User: What surface does this 80-residue minibinder cover on its target, an ArsR family transcriptional regulator from Arthrobacter?

Target: MENPVTRAKTPSTVPAQRPPWTFLTNHGHVLLAVTANSRALVEDIAATVGITARATLHILADLEDAGYLQRVREGRRTRYVVQPTQHFRHPATAHQEIGALLAIFTPTNVTPPKESS

Starting binder: SRLRWRRIGMLFLRELARRNPEYREVGRLYAEYYARYEAAAPRGEPELTPFQRRIDRLMDQVVLQNPDDYEDAVSRSRRQ

Predicted starting complex, target first:
Amino acid sequence: MENPVTRAKTPSTVPAQRPPWTFLTNHGHVLLAVTANSRALVEDIAATVGITARATLHILADLEDAGYLQRVREGRRTRYVVQPTQHFRHPATAHQEIGALLAIFTPTNVTPPKESS
Amino acid sequence: SRLRWRRIGMLFLRELARRNPEYREVGRLYAEYYARYEAAAPRGEPELTPFQRRIDRLMDQVVLQNPDDYEDAVSRSRRQ
């Protein structure tokens, strides 16, 4: 059953739903987006994160420069290879690998856990 | 973000306009965007006008159509 109310007249393109603060930066959200889809288009990353294509490209360059991902050109498409063994940048979390963050949001939950019984 | 984003966009649009003169007008609009921004921002972050929001959307489209050129402008600005 679809909800036809949501299709009618959505004139607002403003991200007014954005909270005044969030736990992750835009860099974190872009990294999560390319982890979820290694062939994501810049347009789609930008829409998912709620930022411009320009901001997205700057963030991708920052992430690559810091070693969190590599961009591999495959014809007309880019594939992102994420490096989950790189550590967080802030000194308070630098002992942790970024893979710990990525694991929260990936479908690795479908991996059968050890069952207690 | 602030002044660095202006320089990158100007490098990008200047390169595009060299190959395709239709981008010259986009460059003029982008320069006006920042002239208004600088005039309104003696104290922090100004609220964008409807004109500036339209130019942001235009720039997003131009960048999406020319991502390699924008990436090159970013890289060149980092090397100084």
């Amino acid at each position: 059953m679809e909800n036809p109310v949501t299709r009618a007249k959505t004139p607002s393109t403003v991200p007014a739903q954005r909270p005044p603060w969030t736990f992750l930066t835009n860099h974190g959200h872009v990294l999560l987006a390319v982890t979820a889809n290694s062939r994501a288009l810049v347009e789609d990353i930008a829409a998912t994160v709620g930022i411009t294509a320009r901001a997205t490209l700057h963030i991708l360059a920052d992430l690559e420069d810091a070693g969190y991902l590599q961009r591999v050109r495959e014809g007309r498409r880019t594939r992102y290879v994420v490096q989950p063994t790189q550590h967080f940048r802030h000194p308070a979390t630098a002992h942790q690998e970024i893979g710990a963050l990525l694991a929260i949001f990936t479908p690795t939950n479908v991996t059968p856990p050890k069952e207690s019984s | 973000s602030r002044l660095r984003w202006r320089r990158i966009g100007m490098l990008f649009l200047r390169e595009l306009a060299r190959r395709n003169p239709e981008y010259r007008e986009v460059g003029r609009l982008y320069a006006e965007y920042y002239a208004r921004y600088e005039a309104a921002a003696p104290r922090g972050e100004p609220e964008l006008t409807p004109f500036q929001r339209r130019i942001d959307r235009l720039m997003d489209q131009v960048v999406l159509q020319n991502p390699d050129d924008y990436e090159d402008a970013v890289s060149r600005s980092r090397r100084q």

Reply: It lies mainly along the target helix bearing Ala53, Arg54, Leu57, His58 and Asp65, and reaches Arg71 and Arg73 on a nearby strand. All structures and binding changes here are computed predictions, not measurements. Each mutant is compared with the parent sequence, meaning the best design so far.

User: Binder Asp60 rests against target Ala53 and hydrogen-bonds to its backbone. What does Asp60Ser do?

Reply: The modelled interaction gets much weaker, and no reliable binding arrangement emerges. Serine is shorter and uncharged, so it probably cannot replace the carboxylate at this end of the target helix.

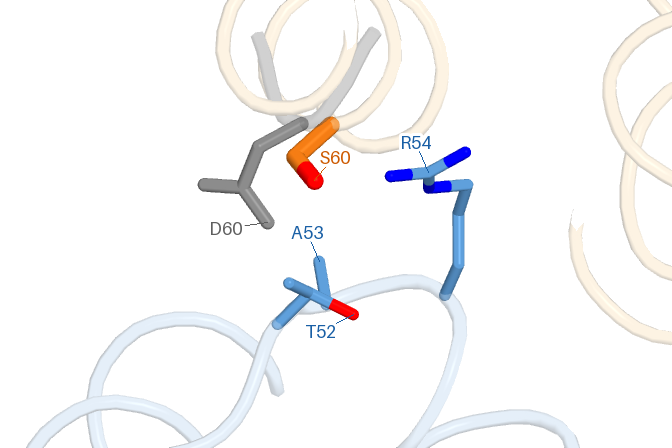
Asp60Ser laid onto the parent's pose, with the old side chain gray, the new one orange, and target Thr52, Ala53 and Arg54 blue. Here and below, any dashes link polar atoms that lie close in one sampled model; the text counts only contacts that most of the models share.

User: What about Trp5Gln, in the binder's first helix, where tryptophan touches target Ala55 and His58?

Reply: This mutant scores above the start and becomes the parent sequence. Gln5 keeps only the His58 contact, but binder Tyr30 gains a hydrogen bond to target Arg54, and binder Glu71 a salt bridge to target Arg73. Removing the bulky ring may let the binder settle more favorably.

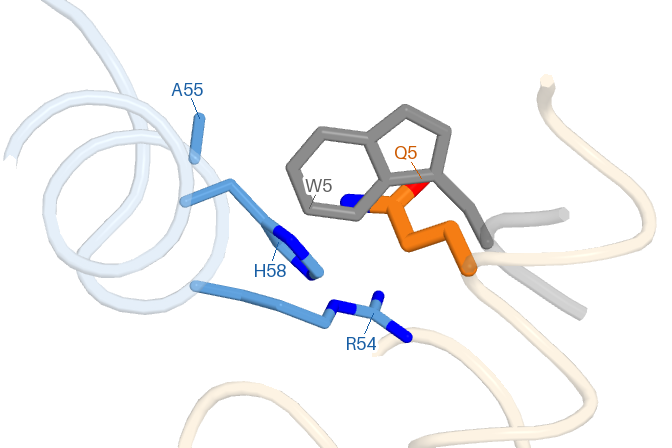
Trp5Gln beside target Arg54, Ala55 and His58.

User: In this parent, binder Asp60 touches target Thr52 and forms a salt bridge with Arg54. How does Asp60Gln fare?

Reply: It scores far below the parent, and its placement is uncertain. Glutamine is longer than aspartate and serine shorter, yet both lose, which suggests that the missing negative charge matters.

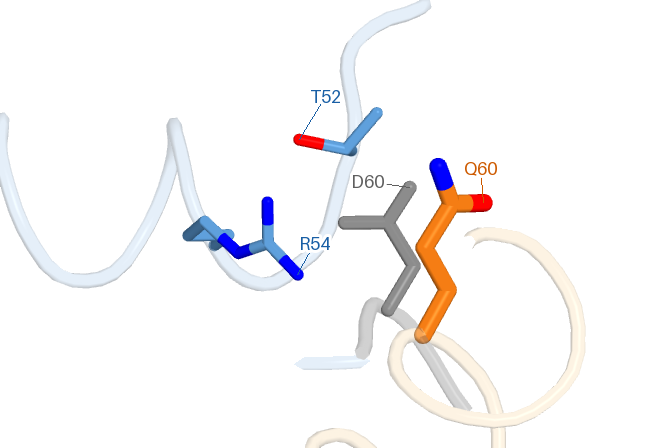
Asp60Gln with target Thr52 and Arg54.

User: Arg78, in the binder's fourth helix, lies against target Ala61 and pairs with Asp62 and Asp65. What happens with Arg78Leu?

Reply: The predicted interaction weakens sharply, leaving no dependable model of the complex. A likely cause is that leucine offers only hydrocarbon to an acidic patch where arginine supplies a complementary charge.

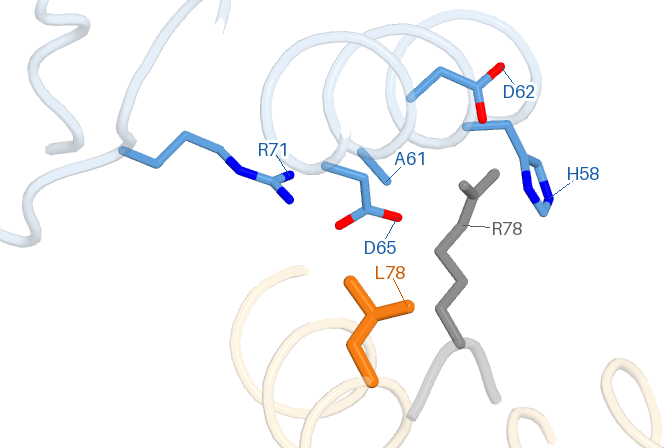
Arg78Leu on the parent's pose, near target Ala61, Asp62 and Asp65.

User: Binder Glu71 forms salt bridges with the target's Arg71 and Arg73. What is the effect of Glu71Asp?

Reply: The mutant scores below the parent and cannot be placed with confidence. Aspartate keeps the charge but is one methylene shorter, so it may struggle to reach the arginines on the strand.

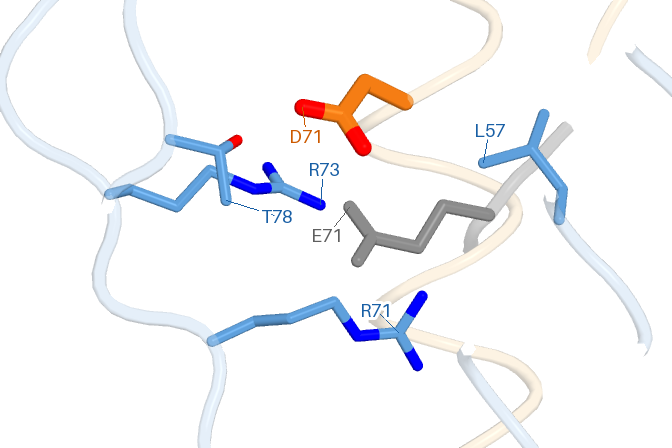
Glu71Asp overlaid on the parent's pose, with target Leu57, Arg71 and Arg73.

User: And Glu71Lys, replacing that same arginine-paired glutamate?

Reply: The modelled interaction gets weaker. The binder shifts, and its lysine touches target Leu57 and Arg71 and hydrogen-bonds to Tyr80. Contacts appear with target Asn3, Pro4 and Val5, while binder Gln5 leaves target His58 and binder Asp60 leaves target Thr52. Losing the salt bridges and setting a positive charge beside target Arg71 probably outweigh the gains.

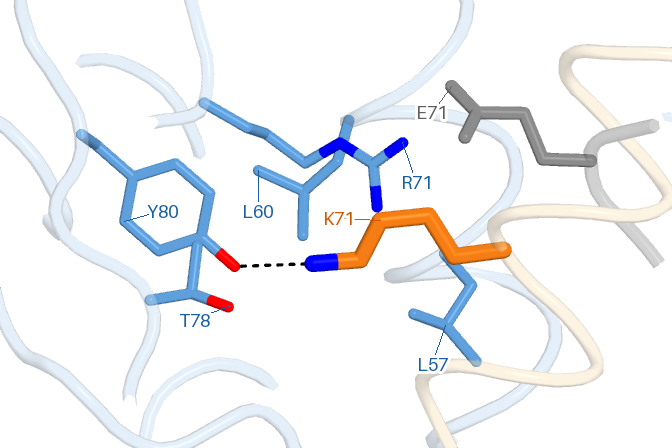
Glu71Lys with the parent laid onto the new pose, near target Leu57, Arg71 and Tyr80.

User: Back at binder Arg78, the partner of target Asp62 and Asp65, what does Arg78Tyr give?

Reply: It falls far below the parent, with no clear docking position. Tyrosine is large and can donate a hydrogen bond, but like leucine it is neutral. Both results point to a need for positive charge here.

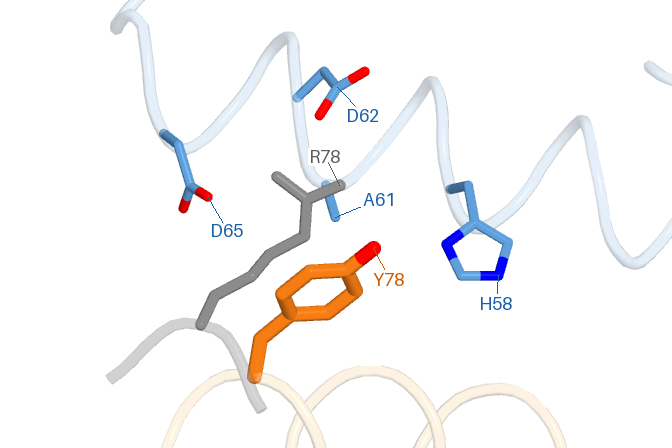
Arg78Tyr placed on the parent's pose, beside target Ala61, Asp62 and Asp65.

User: Binder Tyr70, in the fourth helix, nestles against target Arg54, Leu57 and His58 and hydrogen-bonds to that histidine. What about Tyr70Glu?

Reply: A much weaker interaction is predicted, and the complex is poorly defined. Although target Arg54 is close, a carboxylate presumably cannot replace the broad ring that covers the leucine and its neighbors.

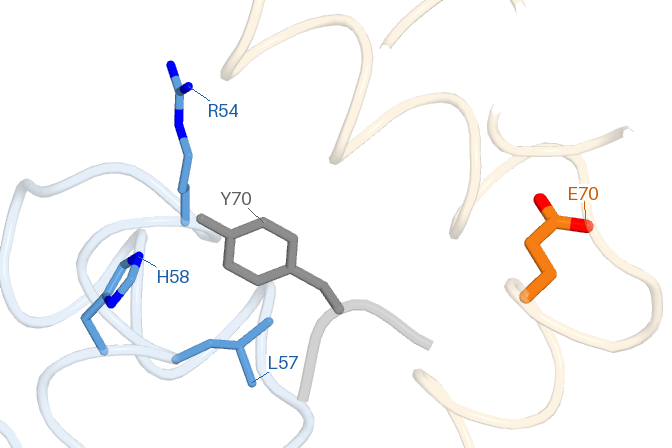
Tyr70Glu on the parent's pose, with target Arg54, Leu57 and His58.

User: How does Tyr70Trp do against those same target residues?

Reply: That substitution also scores far below the parent, without a trustworthy bound structure. An aromatic ring alone seems insufficient: tryptophan may be too wide, and it lacks tyrosine's hydroxyl for hydrogen bonding.

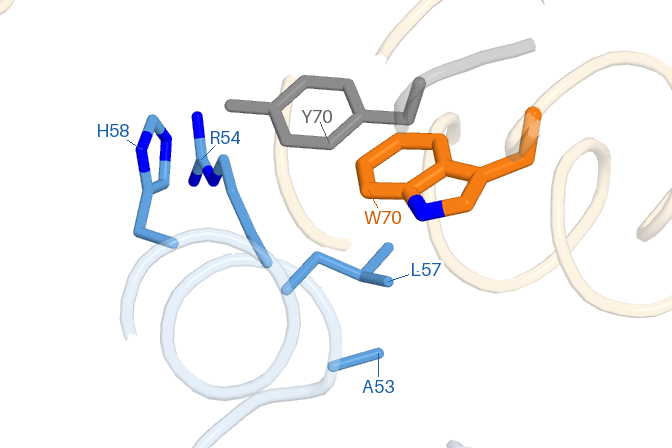
Tyr70Trp laid onto the parent's pose, among target Ala53, Arg54, Leu57 and His58.

User: Asp56, in the binder's third helix, makes a salt bridge with target Arg54. What follows from Asp56Gln?

Reply: The computed interaction gets weaker. Gln56 still hydrogen-bonds to the arginine, but the charge pairing is gone. Binder Tyr30 also loses its bond to target Arg54, and binder Gln5 and Val74 lose contact with target His58. A neutral partner may hold this region less firmly.

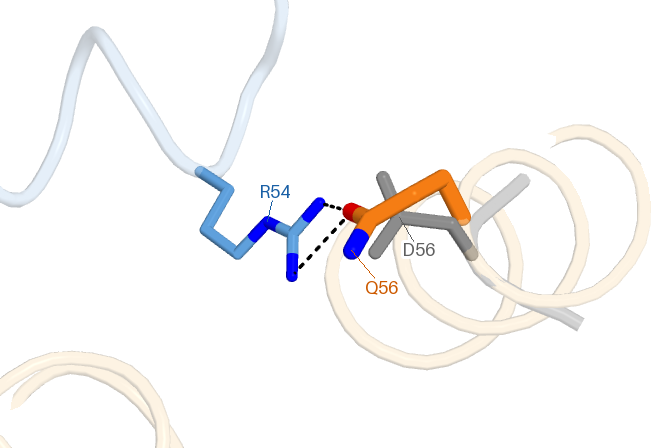
Asp56Gln next to target Arg54.

User: And if that partner of target Arg54 undergoes Asp56Glu?

Reply: The modelled interaction gets much stronger, so Asp56Glu joins Trp5Gln in the parent sequence. Glu56 keeps the salt bridge and adds a backbone hydrogen bond with target Arg54. Since glutamine has similar length and loses, the benefit seems to require reach and charge together.

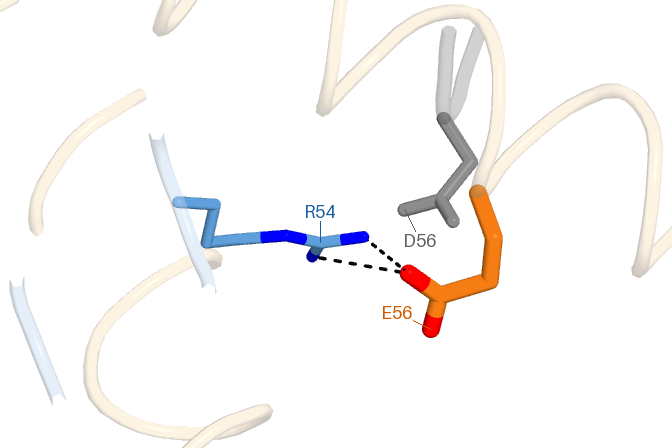
Asp56Glu next to target Arg54.

User: Binder Met59, a helical turn away, also leans on target Arg54. What does Met59Glu do?

Reply: It scores far below the new parent, and where it would sit is unclear. Methionine probably supplies nonpolar packing along the arginine, while another acid may crowd the charges of binder Glu56 and Asp60.

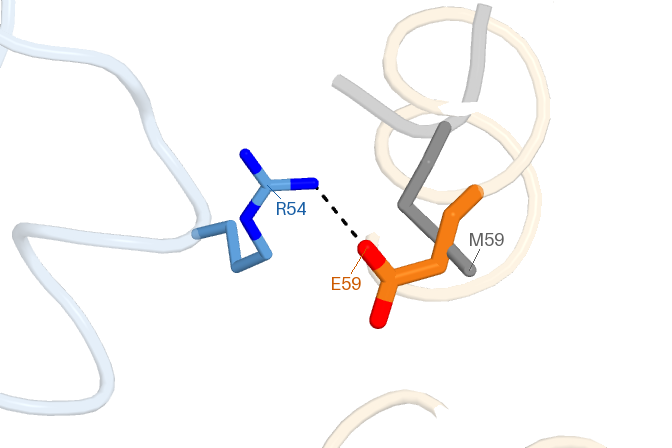
Met59Glu with target Arg54.

User: What about Tyr70Ser, at the binder ring that meets target Arg54, Leu57 and His58?

Reply: The predicted interaction is much weaker, with no convincing arrangement of the two chains. Serine has a hydroxyl but little reach or packing surface. Taken with glutamate and tryptophan, this suggests that the site suits tyrosine's particular combination of ring and hydroxyl.

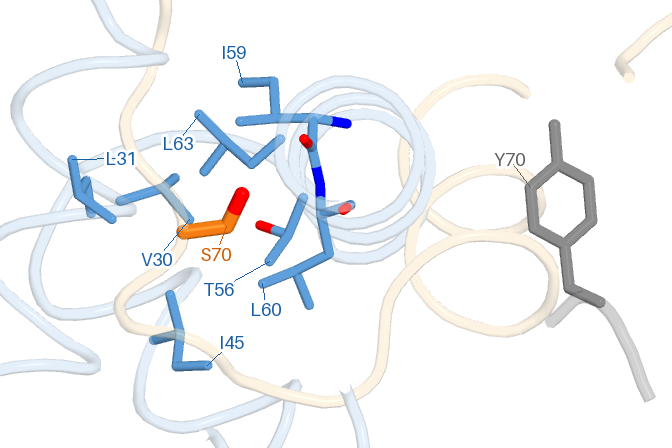
Tyr70Ser on the parent's pose, with target residues including Ile45, Thr56, Ile59 and Leu60.

User: Val74, in the binder's fourth helix, only grazes target His58 and Ala61. How does Val74Leu compare?

Reply: It scores about level with the parent, which keeps valine. Leucine does settle against target His58, but that added contact apparently brings little net benefit.

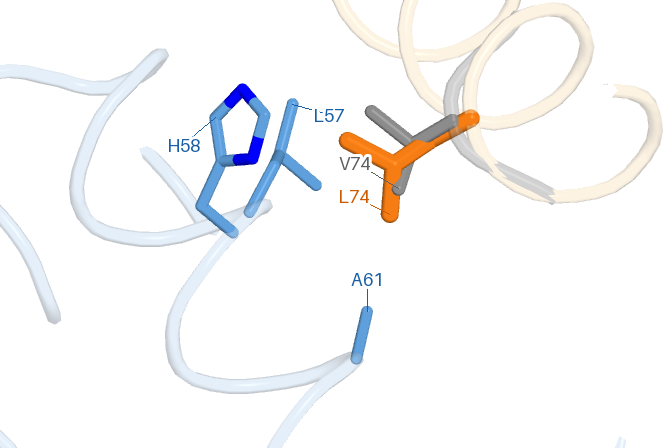
Val74Leu near target Leu57, His58 and Ala61.

User: Binder Asp60 still contacts target Thr52 and Arg54. What happens with Asp60Pro?

Reply: The modelled interaction weakens greatly, and no reliable placement results. Proline removes the charge, as serine and glutamine do, and may also distort the third helix because it lacks a backbone amide hydrogen.

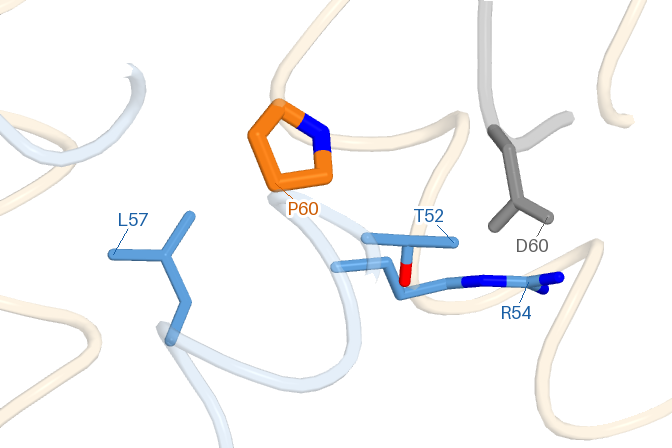
Asp60Pro overlaid on the parent's pose, beside target Thr52, Arg54 and Leu57.

User: Pro67, early in the binder's fourth helix, just brushes target Leu57. What does Pro67Val do?

Reply: This mutant scores above the parent and is carried forward. Val67 rests against target Val42, a nonpolar pairing that plausibly explains the gain, although freeing the backbone from proline's ring could contribute.

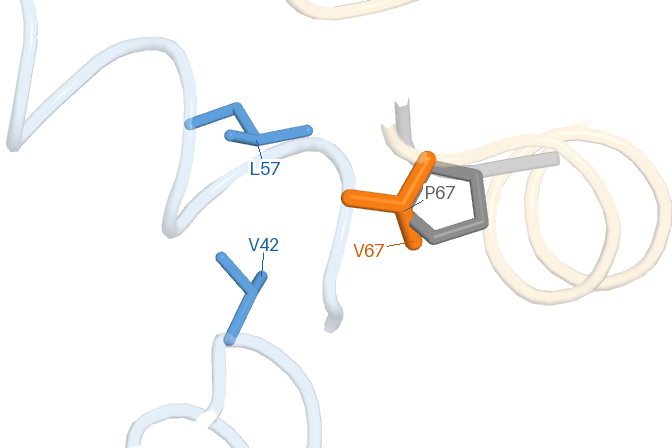
Pro67Val with target Val42 and Leu57.

User: Which design is best overall?

Reply: The one combining Trp5Gln, Asp56Glu and Pro67Val. It scores far above the start, and its interface is predicted with confidence.

Its sequence: SRLRQRRIGMLFLRELARRNPEYREVGRLYAEYYARYEAAAPRGEPELTPFQRRIERLMDQVVLQNVDDYEDAVSRSRRQ

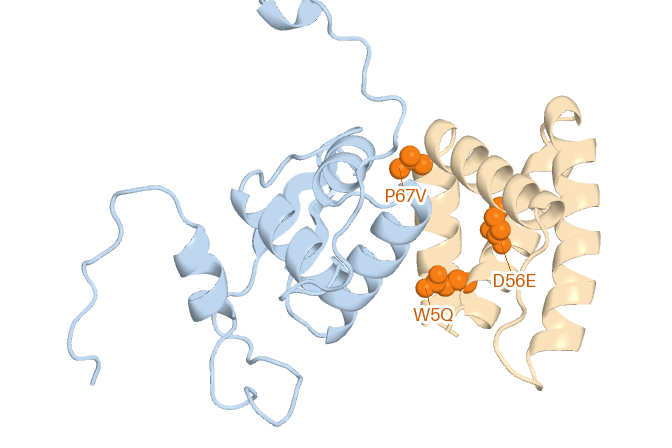
The whole final complex, with the target pale blue, the binder pale orange and the side chains that differ from the start as orange spheres.

User: So what does this target want from a binder?

Reply: The predictions favor a closely fitted center surrounded by complementary charges. At the center, binder Tyr70 covers target Arg54, Leu57 and His58. Target Arg54 is further enclosed by two kinds of binder side chain, the acids Glu56 and Asp60 and the nonpolar Met59 and Val63.

Farther out, binder Glu71 pairs with target Arg71 and Arg73, and binder Arg78 with target Asp62 and Asp65. Length counts too, as glutamate is preferred to aspartate at binder positions 56 and 71. Binder Asp68 and Asp72 pair with target Arg76 and Arg73 respectively, though no mutant tests them or Val63. The predictions also prefer glutamine to tryptophan at binder position 5 and valine to proline at 67, while 74 accepts valine or leucine.

They argue against neutralizing binder positions 56, 60 or 78, shortening or reversing the charged side chain at 71, putting an acid at 59, and exchanging Tyr70 for a small, acidic or bulkier residue.